The surface this nanobody covers on Cas2, a CRISPR-associated endoribonuclease from Desulfovibrio, is one face of a helix and the loop that follows it. The helix offers glutamines and a patch of small, mostly nonpolar side chains, while the loop presents a proline next to acidic residues.

The target sequence: MDGHYLVLYDIADNRRLARAASIVLDYGVRVQRSVYEVYLTQHTLQVLQCRLAAVIDPEEDGVKIFPLCESCAGRRRACGATLPQASEPLPWTVI

The starting nanobody: EVQLVESGGGLVQAGGSLRLSCVASGINIEGLPLAWYRQPPGNERDWVATILNDVLAYADSVKGRFTVSRDNAKNTLYLQMNSLEPEDTATYYCWDFNNRIWGQGTLVTVSS

The predicted pose of the binder on its target:
Amino acid sequence: MDGHYLVLYDIADNRRLARAASIVLDYGVRVQRSVYEVYLTQHTLQVLQCRLAAVIDPEEDGVKIFPLCESCAGRRRACGATLPQASEPLPWTVI
Amino acid sequence: EVQLVESGGGLVQAGGSLRLSCVASGINIEGLPLAWYRQPPGNERDWVATILNDVLAYADSVKGRFTVSRDNAKNTLYLQMNSLEPEDTATYYCWDFNNRIWGQGTLVTVSS
Repeated sequence: MDGHYLVLYDIADNRRLARAASIVLDYGVRVQRSVYEVYLTQHTLQVLQCRLAAVIDPEEDGVKIFPLCESCAGRRRACGATLPQASEPLPWTVI
Repeated sequence: EVQLVESGGGLVQAGGSLRLSCVASGINIEGLPLAWYRQPPGNERDWVATILNDVLAYADSVKGRFTVSRDNAKNTLYLQMNSLEPEDTATYYCWDFNNRIWGQGTLVTVSS
């Protein structure tokens, strides 16, 4: 069963930042600069974590991942310029 | 206090094998994302391998030669290094992503 997650990172180098963005975009949508929403199984989330680990600098960069329950997702709010919010994926979404 | 202690490094001939260990204390490693890095002499620290539960990832330079594993009962992370080459010469470190802790390192020297 897929879970809904927020993926956030803080990356100090532009080249690593671009590589990290490219990786996470394979899994979900950008909702703010360096902030993404993804819908993934636990196994696929672990694959995403390992791919990010391969490109970040462990001393300068950081990645955080938070589960986003259905109740919390329904209470999301926005102000100012925003990116599109992630919607629930179709059962057969091809990415 | 969280500590990681590496061991198993040494001098080995090219083509040889070594098994590195990283013993953790102050935490239970089960379910934690852990990694091996290495720092060749005079160079930056490079990623080698990551383990998270049953998901494994390896740097291209070590794929097929190195295997990362863990023994939760011994609270120990391992790196099995086979078909060693002189460019594998480095100080090897284990890394705990969650606690952001390095071990002290263990030196591996591969002679030609």

Residues are numbered sequentially along each chain, without an antibody numbering scheme. Every gain, loss and tie described here, like every structure, is a computational estimate and not a measurement.

In the starting model, the binder's CDR2 lay against the helix, with L52 on target Q46 and Q49, N53 on Q46, and V55 on Q46, V47 and C50. Further along, binder F97 met target A53 and binder W47 met target A54. Binder Y37, W95 and W102 gathered around P58 in the target's loop, where binder R45, R100 and W102 also made polar contacts. Each round tested one substitution on the best design so far, called the reference.

The first round tried T50S in CDR2, and this form was predicted to perform far worse against Cas2 than the reference. The threonine had only grazed target C50 and A53, yet with serine the binder could not be placed with confidence. Serine keeps the hydroxyl and drops a methyl group, so the branched shape may have mattered for local packing. T50 stayed.

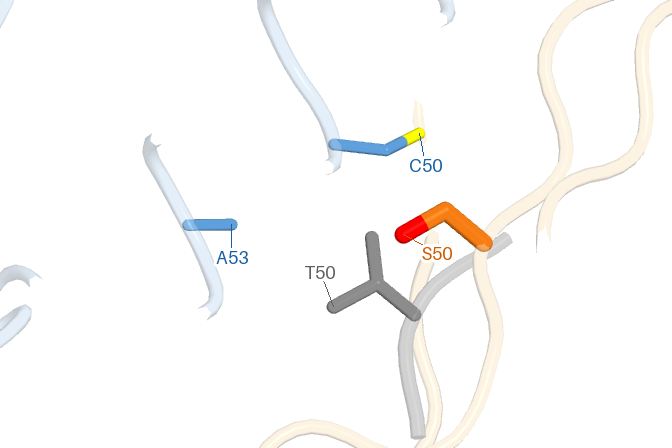
T50S beside target C50 and A53, with the old side chain in gray, the new one in orange and target residues in blue. Each close-up shows one of several predicted models, with close polar atoms joined by dashes; the text goes by what most predictions agree on, which may be fewer bonds.

Next came R100W in CDR3, whose computed effect on binding was strongly negative. The arginine had hydrogen-bonded to the backbone of target P58 and E59, and the tryptophan version had no reliable pose. A rigid indole probably cannot replace a long, flexible side chain tipped with several hydrogen-bond donors. The substitution was dropped.

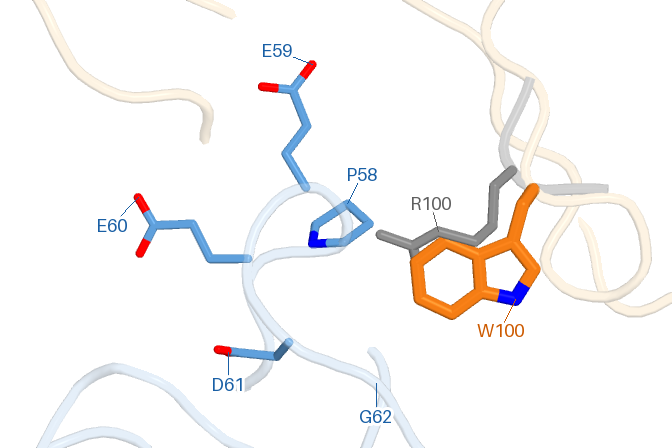
R100W with target P58, E59, E60, D61 and G62.

With A57L engineered into CDR2, Cas2 was expected to find the binder an essentially unchanged partner. Alanine had scarcely reached target C50, whereas leucine rested against both C50 and R51, and binder L52 picked up a contact with C50 too. The added contacts brought no clear advantage in this design, and the reference kept its alanine.

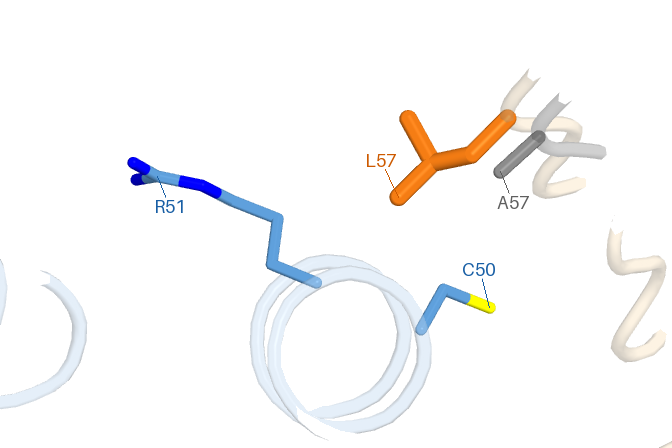
A57L next to target C50 and R51.

The R100Y form performed worse than the reference in the predictions. Where arginine had bonded to the backbone of the target's loop, tyrosine left the binder without a convincing placement. Its hydroxyl can donate a hydrogen bond, but it lacks the positive charge that likely suits such an acidic neighbourhood. R100 was retained.

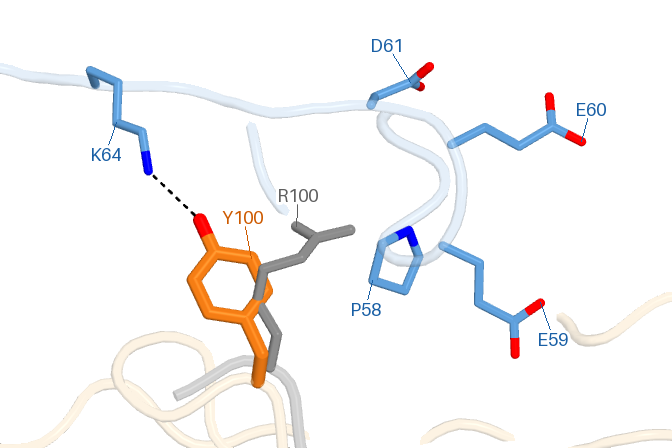
R100Y with target P58, E59, E60, D61 and K64.

The modelled effect of L56T, in CDR2, was positive. Neither leucine nor threonine kept a steady contact with the target, so the contacts do not explain the result. A smaller, more polar, beta-branched residue might influence how the neighbouring part of CDR2 sits, though that is conjecture. The L56T design became the reference.

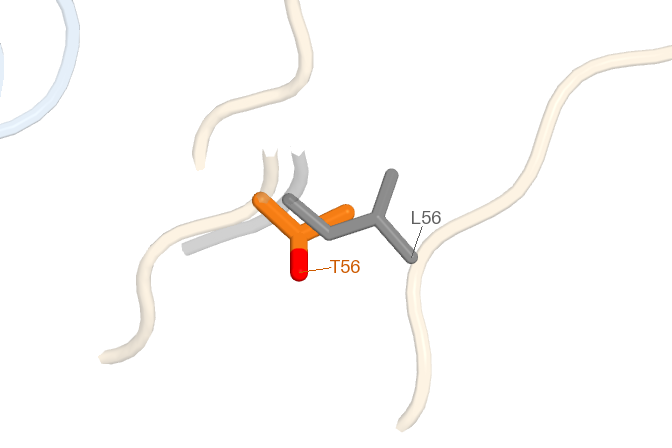
L56T on the binder, with no target residue close enough to be drawn.

Putting W95F into CDR3 was predicted to leave the binder about as tight a partner as before. Phenylalanine lay against target P58 just as tryptophan had. Aromatic faces generally pair well with proline rings, and a single ring appeared to be enough here. With no clear gain, W95 remained.

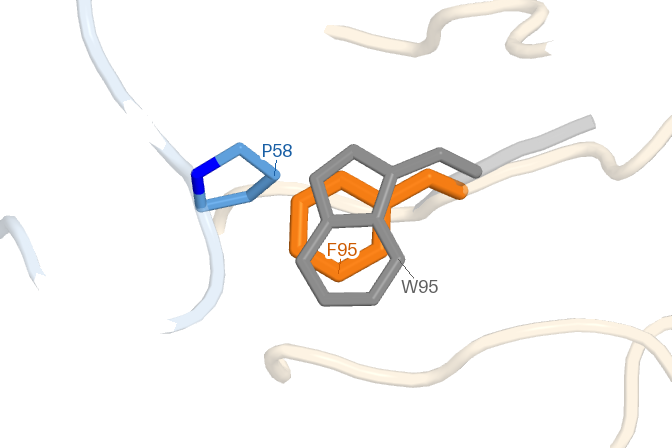
W95F beside target P58.

At the same position, the W95I form was computed to fare worse than the reference. Isoleucine still touched target P58, and binder F97 gained a contact with that proline as well. Set beside the phenylalanine result, this suggests that a flat aromatic face serves the position better than a branched aliphatic group. The reference was unchanged.

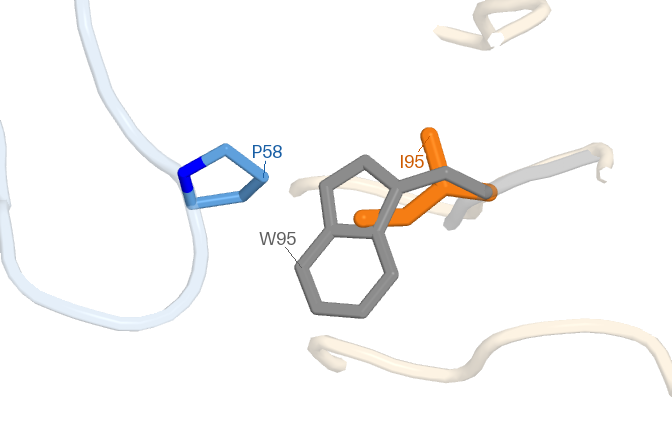
W95I beside target P58.

R100D had a strongly negative effect on predicted binding. The arginine's hydrogen bonds to target P58 and E59 gave way to a model with no dependable binding arrangement. Aspartate is short, cannot donate to backbone carbonyls, and would bring negative charge toward target E59 and D61, any of which could have contributed. It was discarded.

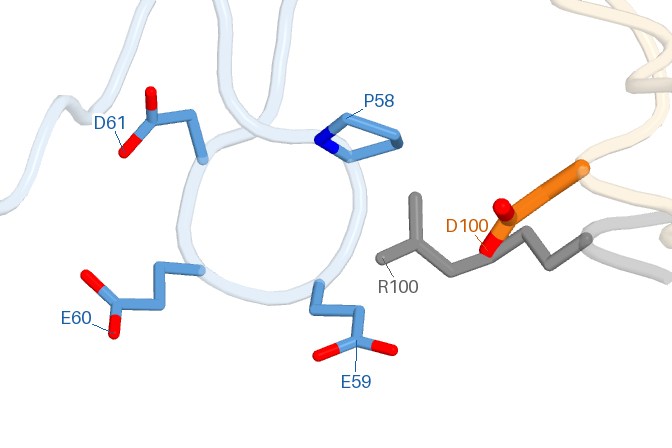
R100D with target P58, E59, E60 and D61.

With T50V, Cas2 was expected to find the nanobody a tighter partner. In the current reference the threonine leaned on target A53, while the valine settled against C50. Valine has nearly the same branched shape, with a methyl in place of the hydroxyl. Together with the serine result, this points to a site that favors a branched, nonpolar side chain. T50V joined L56T in the reference.

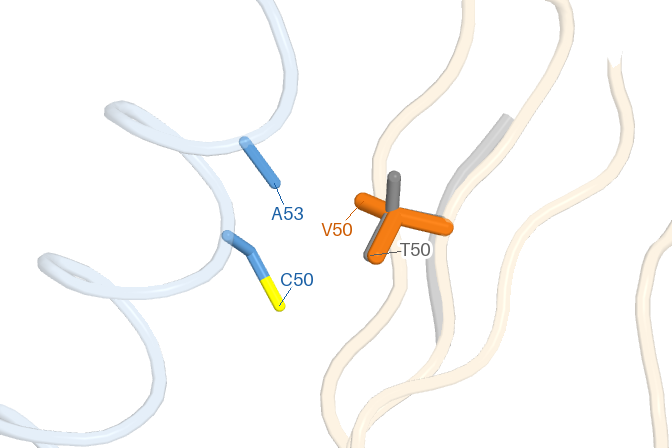
T50V next to target C50 and A53.

The L52Y form, altered in CDR2, was predicted to perform far worse than the reference. Leucine had nestled against target Q46 and Q49, and with tyrosine no trustworthy pose emerged. The longer, rigid ring may not fit where CDR2 approaches the helix, although an uncertain model cannot establish a clash. L52 stayed.

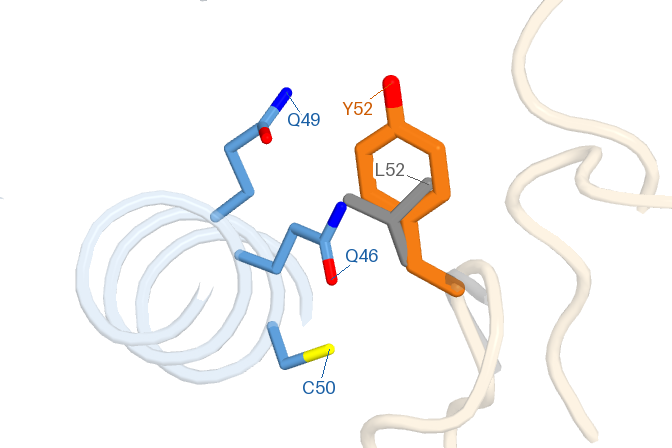
L52Y with target Q46, Q49 and C50.

One residue along, the computed effect of N53D was negative. Asparagine had rested against target Q46, and aspartate kept that contact while adding a hydrogen bond to it. The contacts alone therefore do not account for the loss. One possibility is that partly shielding a charge from water cost more than the bond returned. The asparagine was kept.

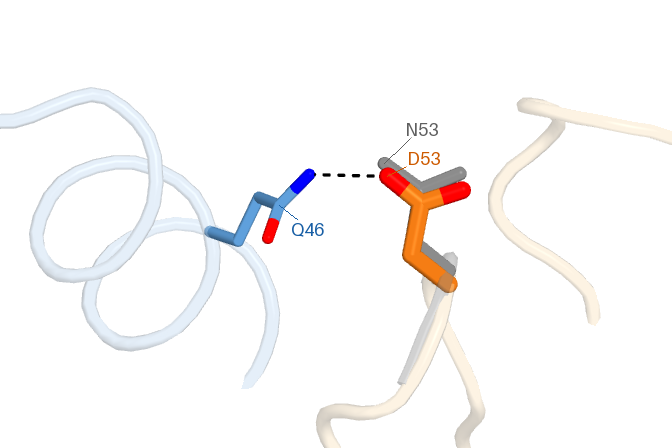
N53D beside target Q46.

Introducing V55F into CDR2 made the binder a much looser partner in the predictions. Valine had fitted against target Q46, V47 and C50, spanning a turn of the helix, but the phenylalanine variant could not be confidently positioned. Both residues are hydrophobic, so size or shape was the likelier problem. V55 remained.

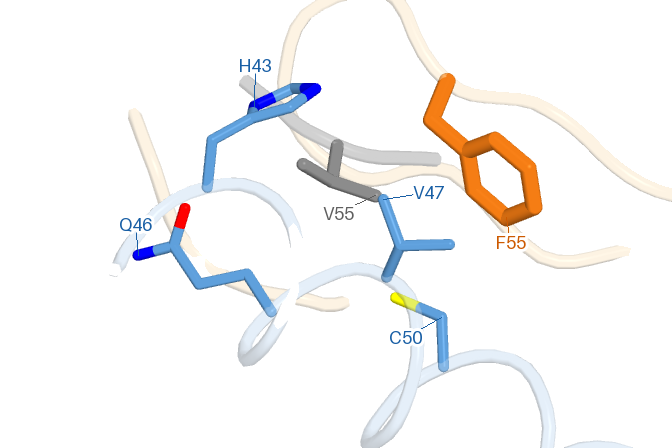
V55F with target H43, Q46, V47 and C50.

Against Cas2, the N53Q form was modelled as far worse than the reference. Asparagine had touched target Q46, whereas glutamine left the whole placement uncertain. The two carry the same amide and differ by a single methylene, which suggests that length matters in this part of CDR2. The substitution was not carried forward.

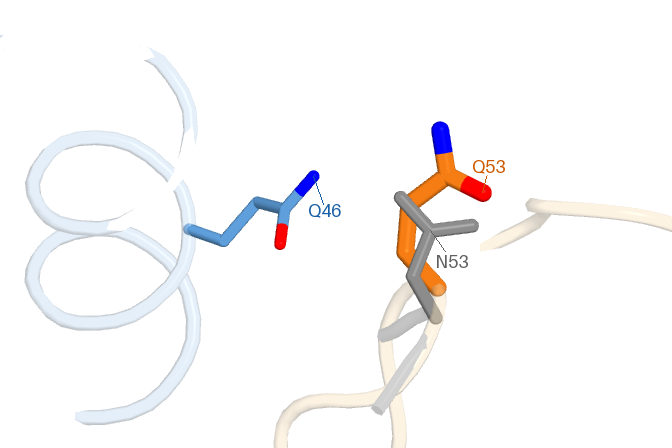
N53Q beside target Q46.

The predicted effect of V55H on binding was strongly negative. In place of valine's fit against target Q46, V47 and C50, there was no well-defined complex. Histidine is more polar than phenylalanine, yet both fared badly, consistent with a spot too confined for a ring. The reference again kept its valine.

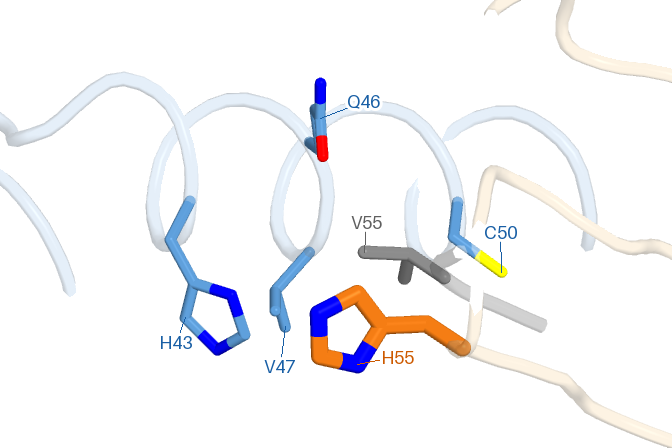
V55H with target H43, Q46, V47 and C50.

A57L was then tried on the reference carrying L56T and T50V, and Cas2 was expected to find this binder a tighter partner. Leucine again turned a glancing touch on target C50 into packing against C50 and R51. This time, binder W47 also gained a hydrogen bond to the backbone of target A54. The same substitution had been neutral earlier, so its value apparently depended on one or both of the intervening changes. It entered the reference.

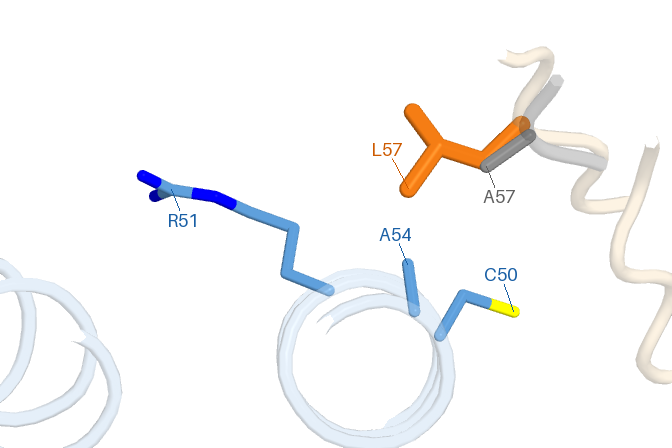
A57L with target C50, R51 and A54.

The F97M form, altered in CDR3, was predicted to perform worse than the reference. Methionine preserved the contact with target A53, but other interactions disappeared: binder W47's hydrogen bond to the A54 backbone, binder R100's to the E59 backbone, and a contact that binder V50 had by then formed with A53. The stiff phenyl ring may have helped seat the wider interface in a way a flexible chain could not. F97 stayed.

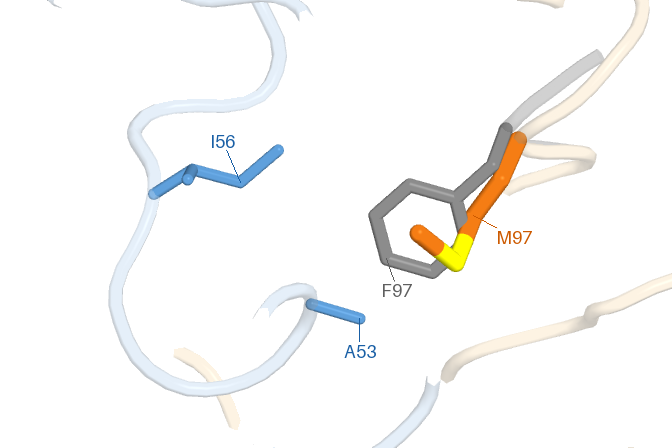
F97M next to target A53 and I56.

In CDR1, P33M had a positive effect on computed binding. Proline had made no lasting contact with Cas2, while methionine reached target Q49 and A53. Binder W47 lost its hydrogen bond to target A54 and binder V50 lost its contact with A53, but the new packing on the helix plausibly outweighed both. P33M was carried forward.

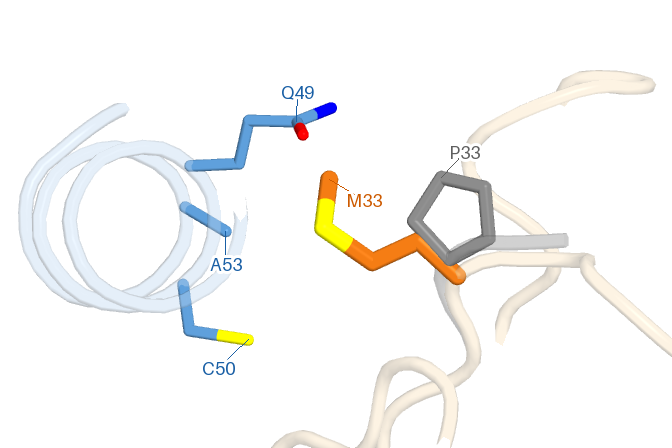
P33M with target Q49, C50 and A53.

With M33L, the binder was expected to be much the same partner for Cas2. Leucine held on to target A53 but not Q49. Meanwhile, binder W47 regained its bond to target A54, binder V50 returned to A53, and binder F97 reached target I56. These shifts may have roughly cancelled out, and M33 was kept.

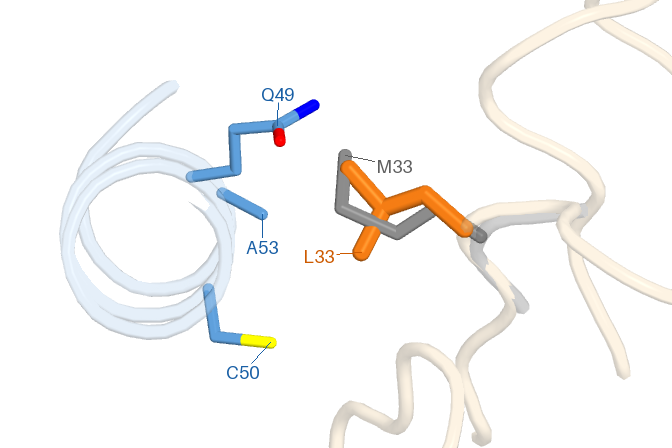
M33L with target Q49, C50 and A53.

The best design overall combined P33M, T50V, L56T and A57L. It was predicted to bind far better than the starting nanobody, and its interface was modelled with confidence.

Its sequence: EVQLVESGGGLVQAGGSLRLSCVASGINIEGLMLAWYRQPPGNERDWVAVILNDVTLYADSVKGRFTVSRDNAKNTLYLQMNSLEPEDTATYYCWDFNNRIWGQGTLVTVSS

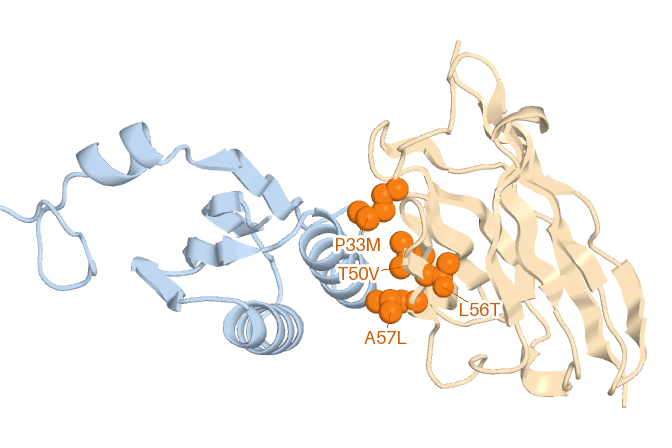
The final complex, with Cas2 in pale blue, the binder in pale orange and the side chains that differ from the start as orange spheres.

Along the Cas2 helix, the predictions favor nonpolar side chains of carefully matched size. Binder V50, V55 and L57 surround target C50, and L52 lies against target Q46 and Q49, with the short, neutral N53 hydrogen-bonding to Q46. Methionine or leucine at binder position 33 joins F97 on target A53, and W47 covers target A54. Threonine is preferred to leucine at binder position 56, despite making no steady contact.

At the target's loop, they favor aromatic rings around P58, supplied by binder Y37, F97, W102 and either tryptophan or phenylalanine at 95, plus an arginine at 100 to bond with the backbone of target P58 and E59. On the binder, they argue against rings at 52 or 55, serine at 50, a longer or acidic residue at 53, nonaromatic replacements at 95 or 97, and trading R100 for an aromatic or acidic side chain.